Scientist: The target is a VapC toxin family PIN domain ribonuclease from Devosia, with this sequence: MILADTSAWINHWRTPNLRFARMLANQQIVMHPFVVGELATGSLKERHKTLLGLRRMYTLRPVAHDDVLDLMEARGLFSRGVGYMDLHLLAAALANPPVRIMTDDRRFGLVVGEFGLLA

The starting binder is a nanobody, numbered sequentially along its chain: EVQLVESGGGTVQPGGSLRLSCEVSGTISFIFRMGWDRQAPGKQRELVATILFSGRTNYADSVKGRFAISRDKDKNTVYLEMNNLKPEDTAVYYCDVVAFLVGSYGATHSWGQGTQVTVSS

Predicted starting complex, target first:
């Protein structure tokens, strides 16, 4: 199972990716509520239909704020150019093995790769 | 390396109780997640309970209110107290951890060998 971050979804919509499309069709992509929220702040083609589709996906439960902070301190994830939202996705994947992360963000991709979770 | 040693399985009558233990050893710097899964014959493996570093817990709906997960930080041990056991709880129970090893940056996901729980009338 693969958690795709906001950047991966946006790139798929902008420049369709056969790998992403195949995984989506095979139900290998899992969702996170914060990814839905970030996508919803943008301009969505066929907004109502798109949001319904996203909200129907198998969705990981967010890791609590304090657990994300504990992870950040334990692994020195501050000052690495990754945001709080990115750390929520990392924590969700770690809490739900063997979920891996797909991202097109360079800095987040480096962190995910160091954790052995890059899709 | 990480080793997980499960114990506490056995056979009980419906309504009975068992306490599973899983001792985690190795050169561990940080355990982010400990948990229990189970697999009944002919069924898919399913999540039972998890506990994060902070002590925050999560349970499958089928066991909520009957099972309690806890941990001993000093011994790197996770427990599953199972109360009011039912025949449908019959399964092999596996403990697992998501941990970071000393000298390694990446996360390691490791499983125990499993312990059999049988609930029969």
């Amino acid at each position: 199972m693969i958690l795709a971050d906001t950047s991966a979804w946006i790139n798929h919509w902008r420049t369709p990716n056969l790998r992403f499309a195949r995984m989506l069709a095979n139900q290998q992509i899992v969702m996170h509520p914060f990814v839905v929220g970030e996508l919803a702040t943008g301009s969505l083609k066929e907004r109502h239909k798109t949001l319904l589709g996203l909200r129907r996906m198998y969705t990981l439960r967010p890791v609590a704020h304090d657990d994300v902070l504990d992870l950040m301190e334990a692994r020195g994830l501050f000052s690495r150019g990754v945001g709080y939202m990115d750390l929520h996705l990392l924590a969700a994947a770690l809490a739900n093995p063997p979920v891996r992360i797909m991202t097109d963000d360079r800095r987040f991709g480096l962190v995910v790769g160091e954790f052995g979770l890059l899709a | 390396e990480v080793q997980l040693v499960e114990s506490g399985g056995g056979t009980v009558q419906p309504g009975g109780s068992l306490r599973l233990s899983c001792e985690v050893s190795g050169t561990i710097s940080f355990i982010f997640r400990m948990g229990w899964d189970r697999q009944a014959p002919g069924k898919q493996r399913e999540l039972v309970a998890t506990i994060l570093f902070s002590g925050r817990t999560n349970y499958a709906d089928s066991v909520k209110g009957r099972f309690a997960i806890s941990r001993d930080k000093d011994k790197n041990t996770v427990y599953l107290e199972m109360n009011n056991l039912k025949p449908e709880d019959t399964a092999v129970y596996y403990c697992d951890v998501v941990a970071f090893l000393v000298g390694s940056y990446g996360a390691t996901h490791s499983w125990g060998q499993g312990t059999q729980v049988t609930v029969s009338s």

Where do they meet?

Colleague: On a mostly helical surface of the target, where Leu71, Ala91, Leu94, Ala95 and Phe115 form a hydrophobic patch, with Asp66, Asp67, Asp70, Arg75 and Glu114 around it. All three of the binder's CDR loops take part. The structures and binding effects here all come from computation, not measurement.

Scientist: Taking the starting binder as the parent sequence, is binding predicted to be worse or better with tyrosine in place of Asn58?

Colleague: Neither; about the same. This CDR2 asparagine hydrogen-bonds to the target's Arg61, and tyrosine rests against that arginine instead. The exchange seems even, and the parent sequence stays.

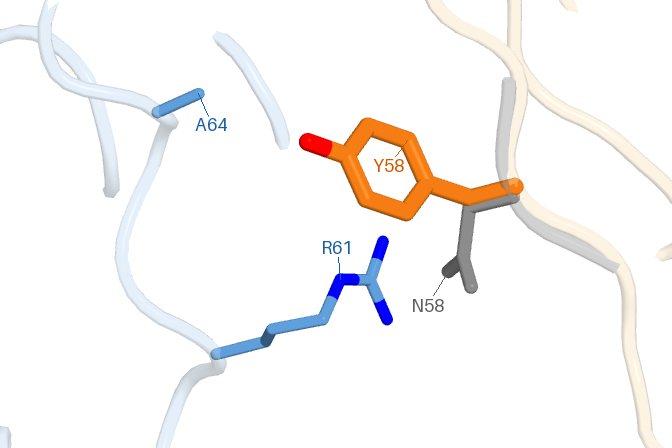
Tyrosine in place of Asn58 near target Arg61 and Ala64, with the old side chain gray, the new one orange and the target's residues blue. Each close-up shows one of several predicted models, with close polar atoms joined by dashes; the text goes by what most predictions agree on, which may be fewer bonds.

Scientist: Is serine in place of Phe53 bad news for predicted binding?

Colleague: No, it's good news. The CDR2 phenylalanine lies against the target's Asp70, a poor partner for a greasy ring. Serine hydrogen-bonds to both Asp67 and Asp70, and adds a backbone bond to Asp67. The binder's Arg56 loses its salt bridge to Asp67, but a small hydroxyl apparently suits this acidic spot well enough to compensate. This design becomes the parent sequence.

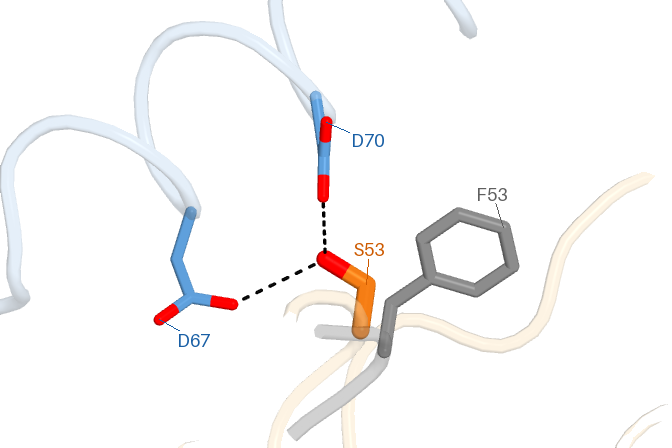
Serine in place of Phe53, with target Asp67 and Asp70.

Scientist: Sort glutamate in place of Phe100 into one of three bins: stronger predicted binder, weaker, or no change.

Colleague: Weaker, by a wide margin. In CDR3, Phe100 nestles among the target's Leu71, Arg75, Leu94 and Phe115. With glutamate, no reliable bound arrangement emerges. Putting a charge among those hydrophobic side chains is probably costly, even with an arginine nearby. The swap is dropped.

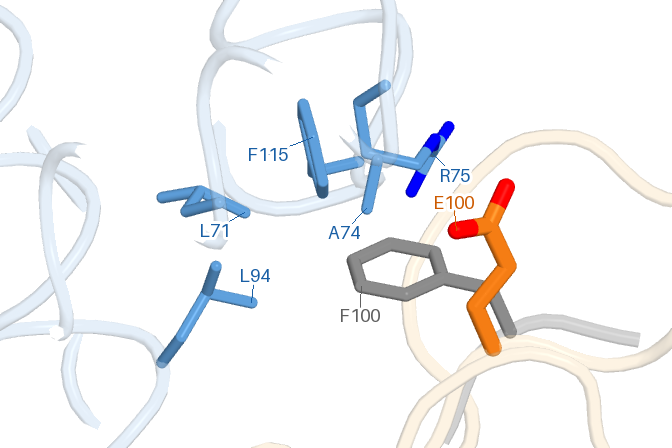
Glutamate in place of Phe100, with target Leu71, Ala74, Arg75, Leu94 and Phe115.

Scientist: Does modelled binding get worse or better with leucine in place of Val98?

Colleague: Much worse. The CDR3 valine sits against the target's Pro97. With leucine, the nanobody docks differently and the new side chain only grazes Asp70. Perhaps the original arrangement has no room for the extra carbon. Valine stays.

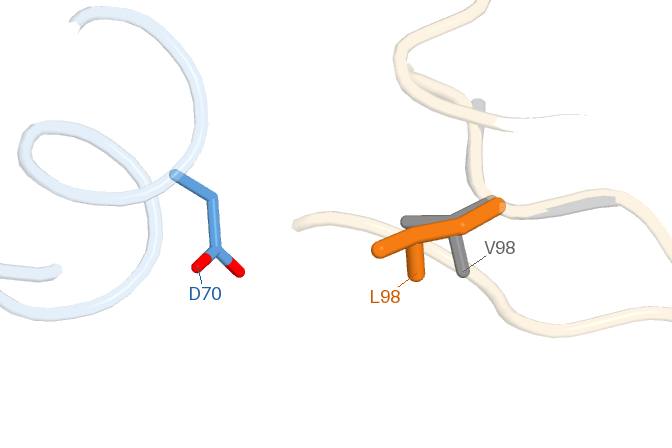
Leucine in place of Val98 near target Asp70, with the old binder laid onto the new pose.

Scientist: Does alanine in place of Ser54 hurt predicted binding?

Colleague: No, it helps. This CDR2 serine touches the target's Asp66 and bonds to Asp67 through both side chain and backbone. Alanine keeps the backbone bond and fits against both aspartates. The hydroxyl may be dispensable because the binder's Ser53 already offers Asp67 one, though that doesn't fully explain a gain. Ala54 joins the parent sequence.

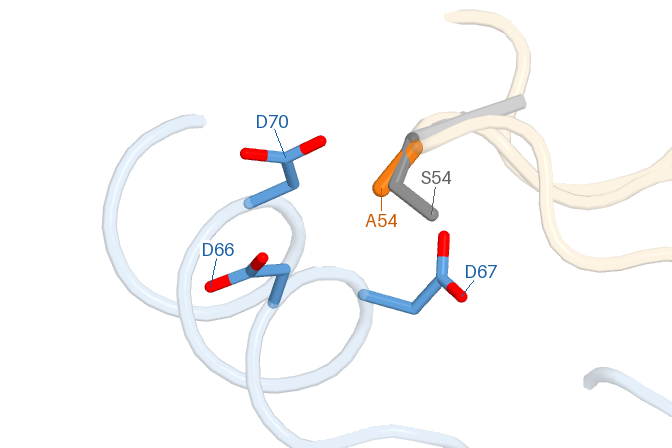
Alanine in place of Ser54, with target Asp66, Asp67 and Asp70.

Scientist: Where does valine in place of Phe100 fall: stronger, weaker, or no change?

Colleague: Far weaker in the prediction. Valine still meets the target's Arg75 but no longer reaches Leu71, Leu94 or Phe115. The binder's Arg56 and Asn58 also lose packing over in CDR2. Being hydrophobic is apparently not enough here, and valine may simply be too small. Phe100 stays.

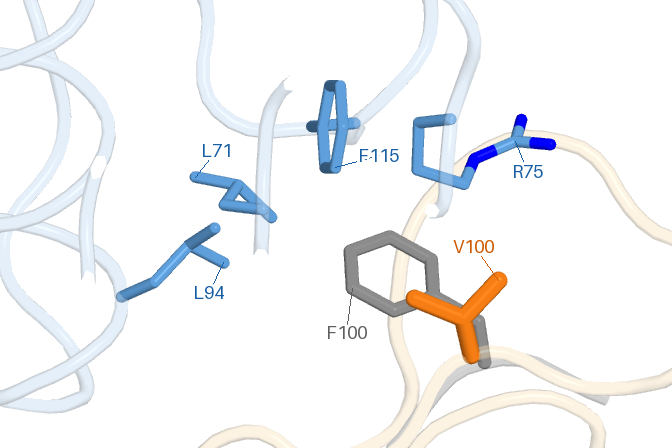
Valine in place of Phe100, with target Leu71, Arg75, Leu94 and Phe115.

Scientist: On the current parent sequence, is predicted binding worse or better with tyrosine in place of Asn58?

Colleague: Essentially unchanged. Tyrosine gives up the hydrogen bond to the target's Arg61 while still leaning on it. A backbone bond also appears between binder Ala107 and target Phe115, with no net benefit. The swap isn't kept.

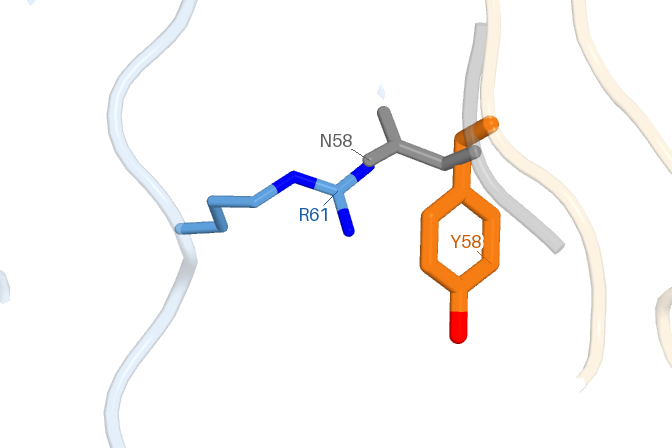
Tyrosine in place of Asn58, with target Arg61.

Scientist: Is lysine in place of Arg33 bad news?

Colleague: Neither good nor bad for predicted binding. The CDR1 arginine bonds to the backbone of the target's Ala95 and lies along Ala95 and Pro97. Lysine misses Pro97 but preserves both Ala95 contacts, so either long, positive donor seems to serve. The parent sequence keeps arginine.

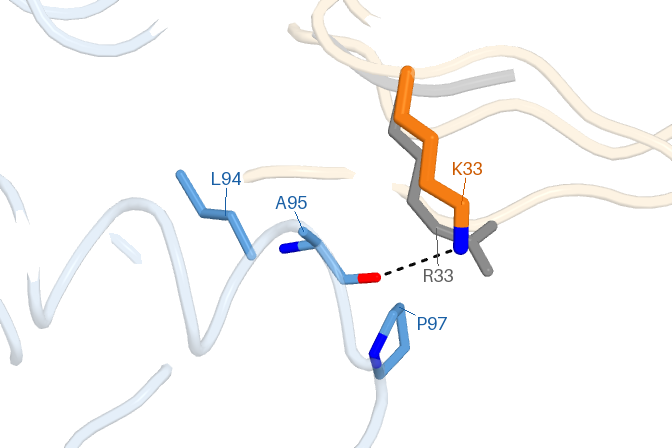
Lysine in place of Arg33, with target Leu94, Ala95 and Pro97.

Scientist: Which bin takes arginine in place of Leu52: stronger, weaker, or no change?

Colleague: A much weaker predicted binder. The CDR2 leucine tucks against the target's Val63, Asp67 and Ala95, and with arginine no trustworthy complex forms. Despite the nearby aspartate, this niche probably needs something compact and nonpolar. Leucine stays.

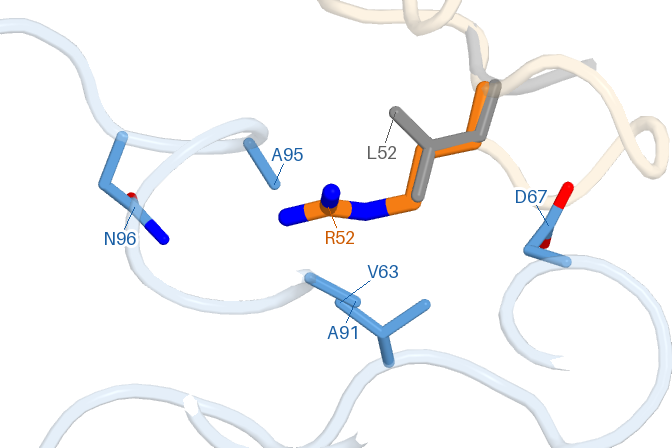
Arginine in place of Leu52, with the variant laid onto the earlier design's pose beside target Val63, Asp67, Ala91, Ala95 and Asn96.

Scientist: Is computed binding worse or better with isoleucine in place of Phe100?

Colleague: Neither; about level. Like valine, isoleucine retains the target's Arg75 and loses Leu71, Leu94 and Phe115, so the contacts don't explain why it fares so differently. Its extra carbon may supply just enough hydrophobic bulk. The parent sequence keeps phenylalanine.

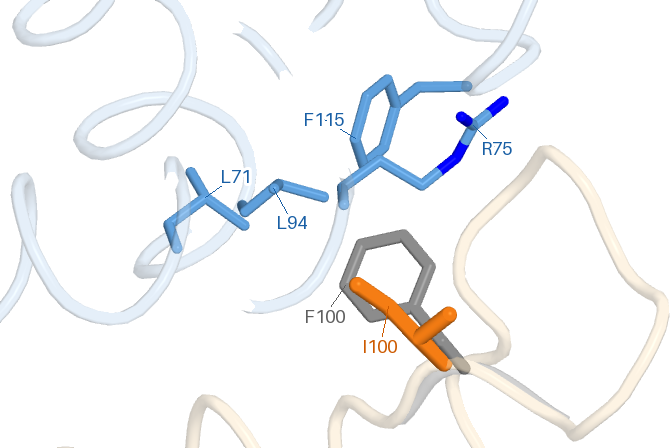
Isoleucine in place of Phe100, with target Leu71, Arg75, Leu94 and Phe115.

Scientist: Does valine in place of Tyr105 harm predicted binding?

Colleague: No, nor does it help. In the parent sequence, this CDR3 tyrosine holds the target's Arg75 through a backbone hydrogen bond. Valine keeps that and adds contact with Glu114. The ring seems unnecessary, but the swap isn't carried forward.

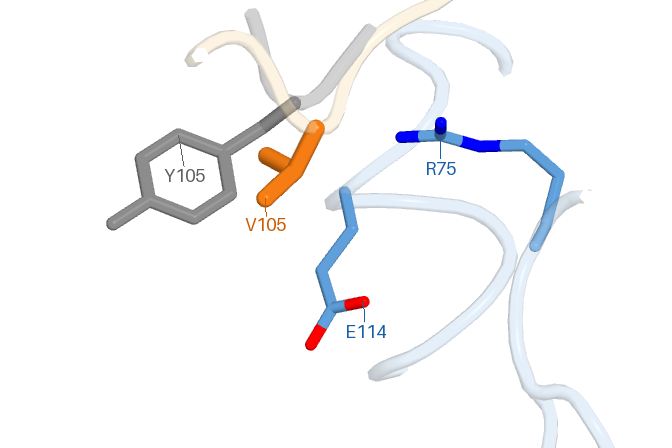
Valine in place of Tyr105, with target Arg75 and Glu114.

Scientist: Sort valine in place of Ser29: stronger, weaker, or no change.

Colleague: No real change is predicted. Both residues merely brush the target's Arg75, so this CDR1 position is probably too peripheral for the difference to matter. Serine remains.

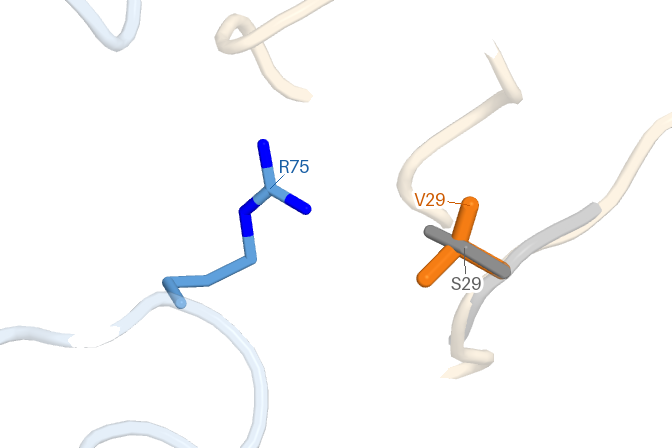
Valine in place of Ser29, with target Arg75.

Scientist: Is binding expected to be worse or better with proline in place of Tyr105?

Colleague: Better. The backbone bond to the target's Arg75 survives, and binder Ala107 gains one to target Phe115. That bond also appears in a tyrosine 58 design without a gain, so it may not be the whole reason. Unlike tyrosine or valine, proline locks its own backbone, which could hold CDR3 in a suitable shape. This design is the new parent sequence.

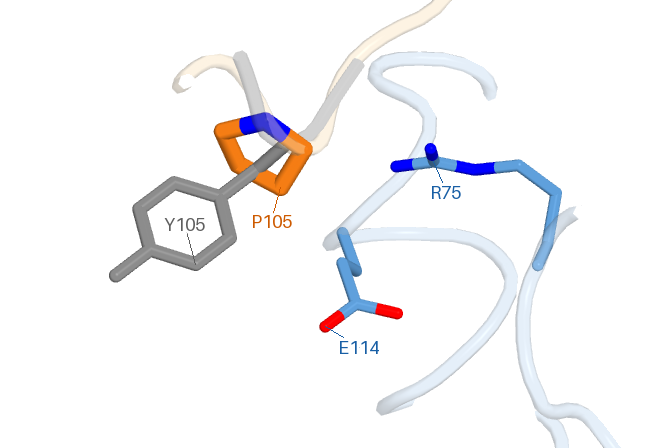
Proline in place of Tyr105, with target Arg75 and Glu114.

Scientist: With that proline present, is tyrosine in place of Asn58 bad news?

Colleague: Neither bad nor good in the prediction. Again packing replaces the hydrogen bond to the target's Arg61, and binder Leu52 slips off target Ala95. Position 58 seems indifferent to this exchange, so asparagine stays.

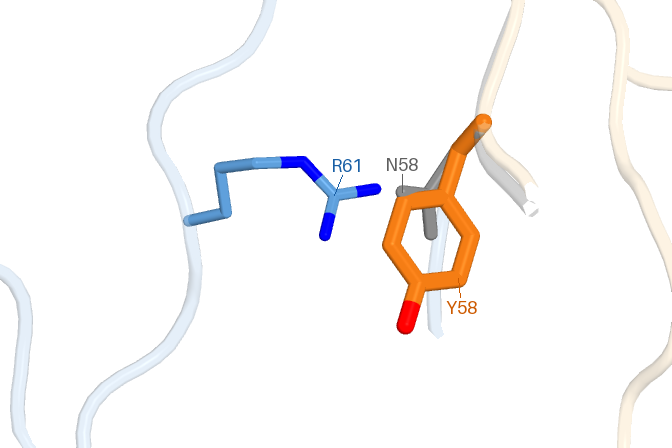
Tyrosine in place of Asn58 in the proline-containing design, with target Arg61.

Scientist: Stronger, weaker, or no change for aspartate in place of Ser104?

Colleague: No appreciable change in modelled binding. The CDR3 serine makes a backbone bond to the target's Arg75. Aspartate loses it and hardly reaches the arginine, forming no salt bridge despite their opposite charges. That bond looks expendable, and the parent sequence stands.

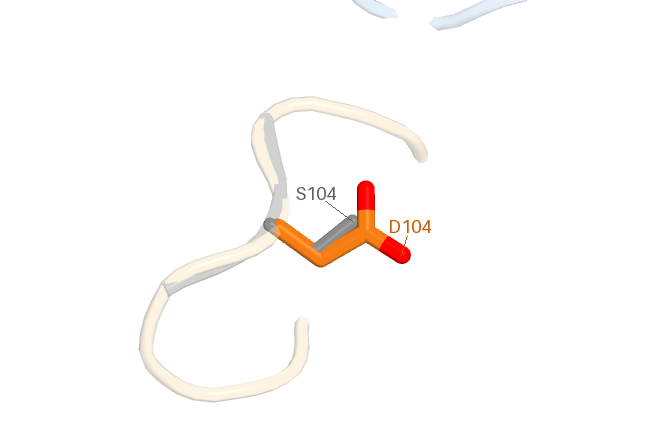
Aspartate in place of Ser104, with no target residue close enough to be drawn.

Scientist: Is predicted binding worse or better with valine in place of Phe30?

Colleague: Far worse. The CDR1 ring spans the target's Asp70, Leu71 and Ala74, whereas valine reaches only Ala74. Binder Phe32 and Leu52 also lose contacts, and Ser53 loses its backbone bond to target Asp67. The large ring probably helps seat both CDR1 and CDR2 against this helix, and it stays.

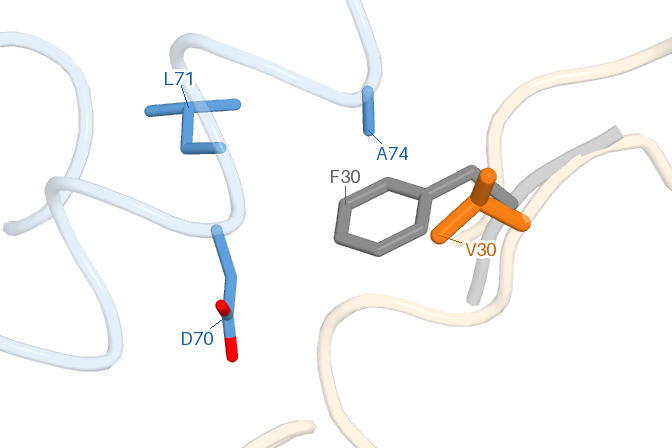
Valine in place of Phe30, with target Asp70, Leu71 and Ala74.

Scientist: Is tyrosine in place of Phe100 bad news for computed binding?

Colleague: Yes, very bad news. Phenylalanine's fit among the target's Leu71, Arg75, Leu94 and Phe115 gives way to no dependable docking at all. Tyrosine adds only a hydroxyl, which suggests that this pocket lacks room or a partner for a polar tip. The swap is dropped.

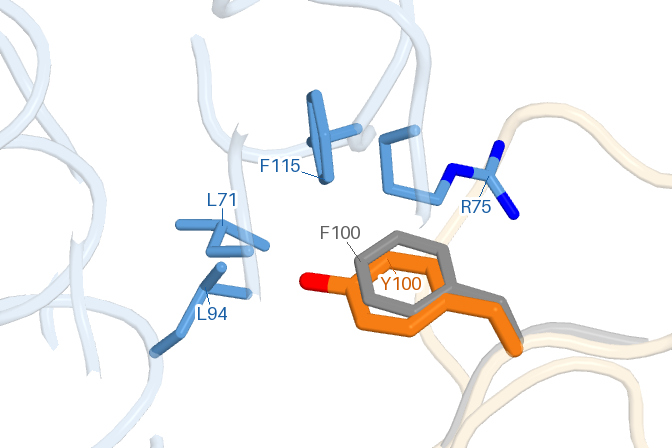
Tyrosine in place of Phe100, with target Leu71, Arg75, Leu94 and Phe115.

Scientist: Which bin for alanine in place of Gly106: stronger, weaker, or no change?

Colleague: A stronger predicted binder. Both residues pair backbone to backbone with the target's Glu114. Binder Ser53 loses its side-chain bond to target Asp67, and binder Pro105 its bond to target Arg75, so the contacts don't account for the gain. Alanine is less flexible than glycine and may steady CDR3. It joins the parent sequence.

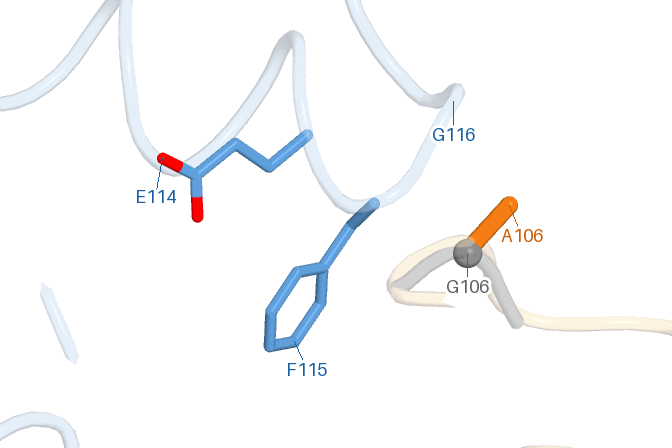
Alanine in place of Gly106, with target Glu114, Phe115 and Gly116.

Scientist: Which design comes out best overall?

Colleague: That one, carrying Ser53, Ala54, Pro105 and Ala106. It is predicted to bind far better than the starting nanobody, with a confidently modelled interface. Its sequence is: EVQLVESGGGTVQPGGSLRLSCEVSGTISFIFRMGWDRQAPGKQRELVATILSAGRTNYADSVKGRFAISRDKDKNTVYLEMNNLKPEDTAVYYCDVVAFLVGSPAATHSWGQGTQVTVSS

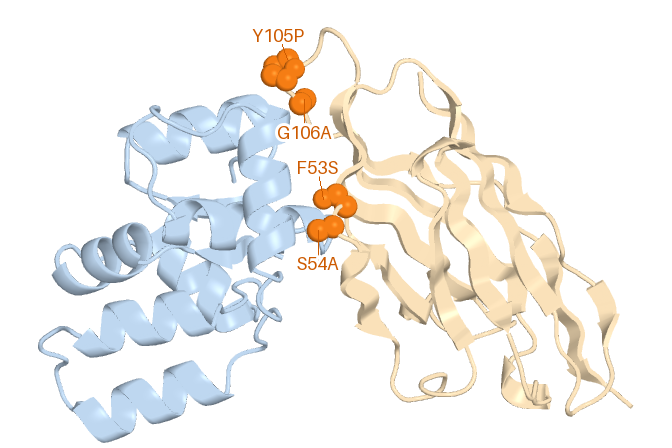
The whole final complex, with the target pale blue, the binder pale orange and the side chains that differ from the start as orange spheres.

Scientist: So what does this target want from a binder?

Colleague: The predictions favor hydrophobic cover for the target's patch around Leu71, Leu94 and Ala95, supplied by binder Phe30, Phe32, Leu52, Val98 and Phe100, though Phe32 is untested by any swap. Position 100 takes phenylalanine or isoleucine. Binder position 33 can use arginine or lysine to reach the backbone of target Ala95.

Facing the target's Asp66, Asp67 and Asp70, the predictions favor small residues, serine at binder position 53 and alanine at 54, with backbones close enough to hydrogen-bond. In CDR3 they favor proline at 105 and alanine at 106, probably stiffening a loop whose backbone pairs with target Glu114 and Phe115. Binder positions 29, 58 and 104 tolerate their swaps but gain nothing.

What they disfavor is disturbing the binder's hydrophobic core: a charge at 52 or 100, a hydroxyl on the ring at 100, shrinking 30 or 100 to valine, or enlarging 98 to leucine.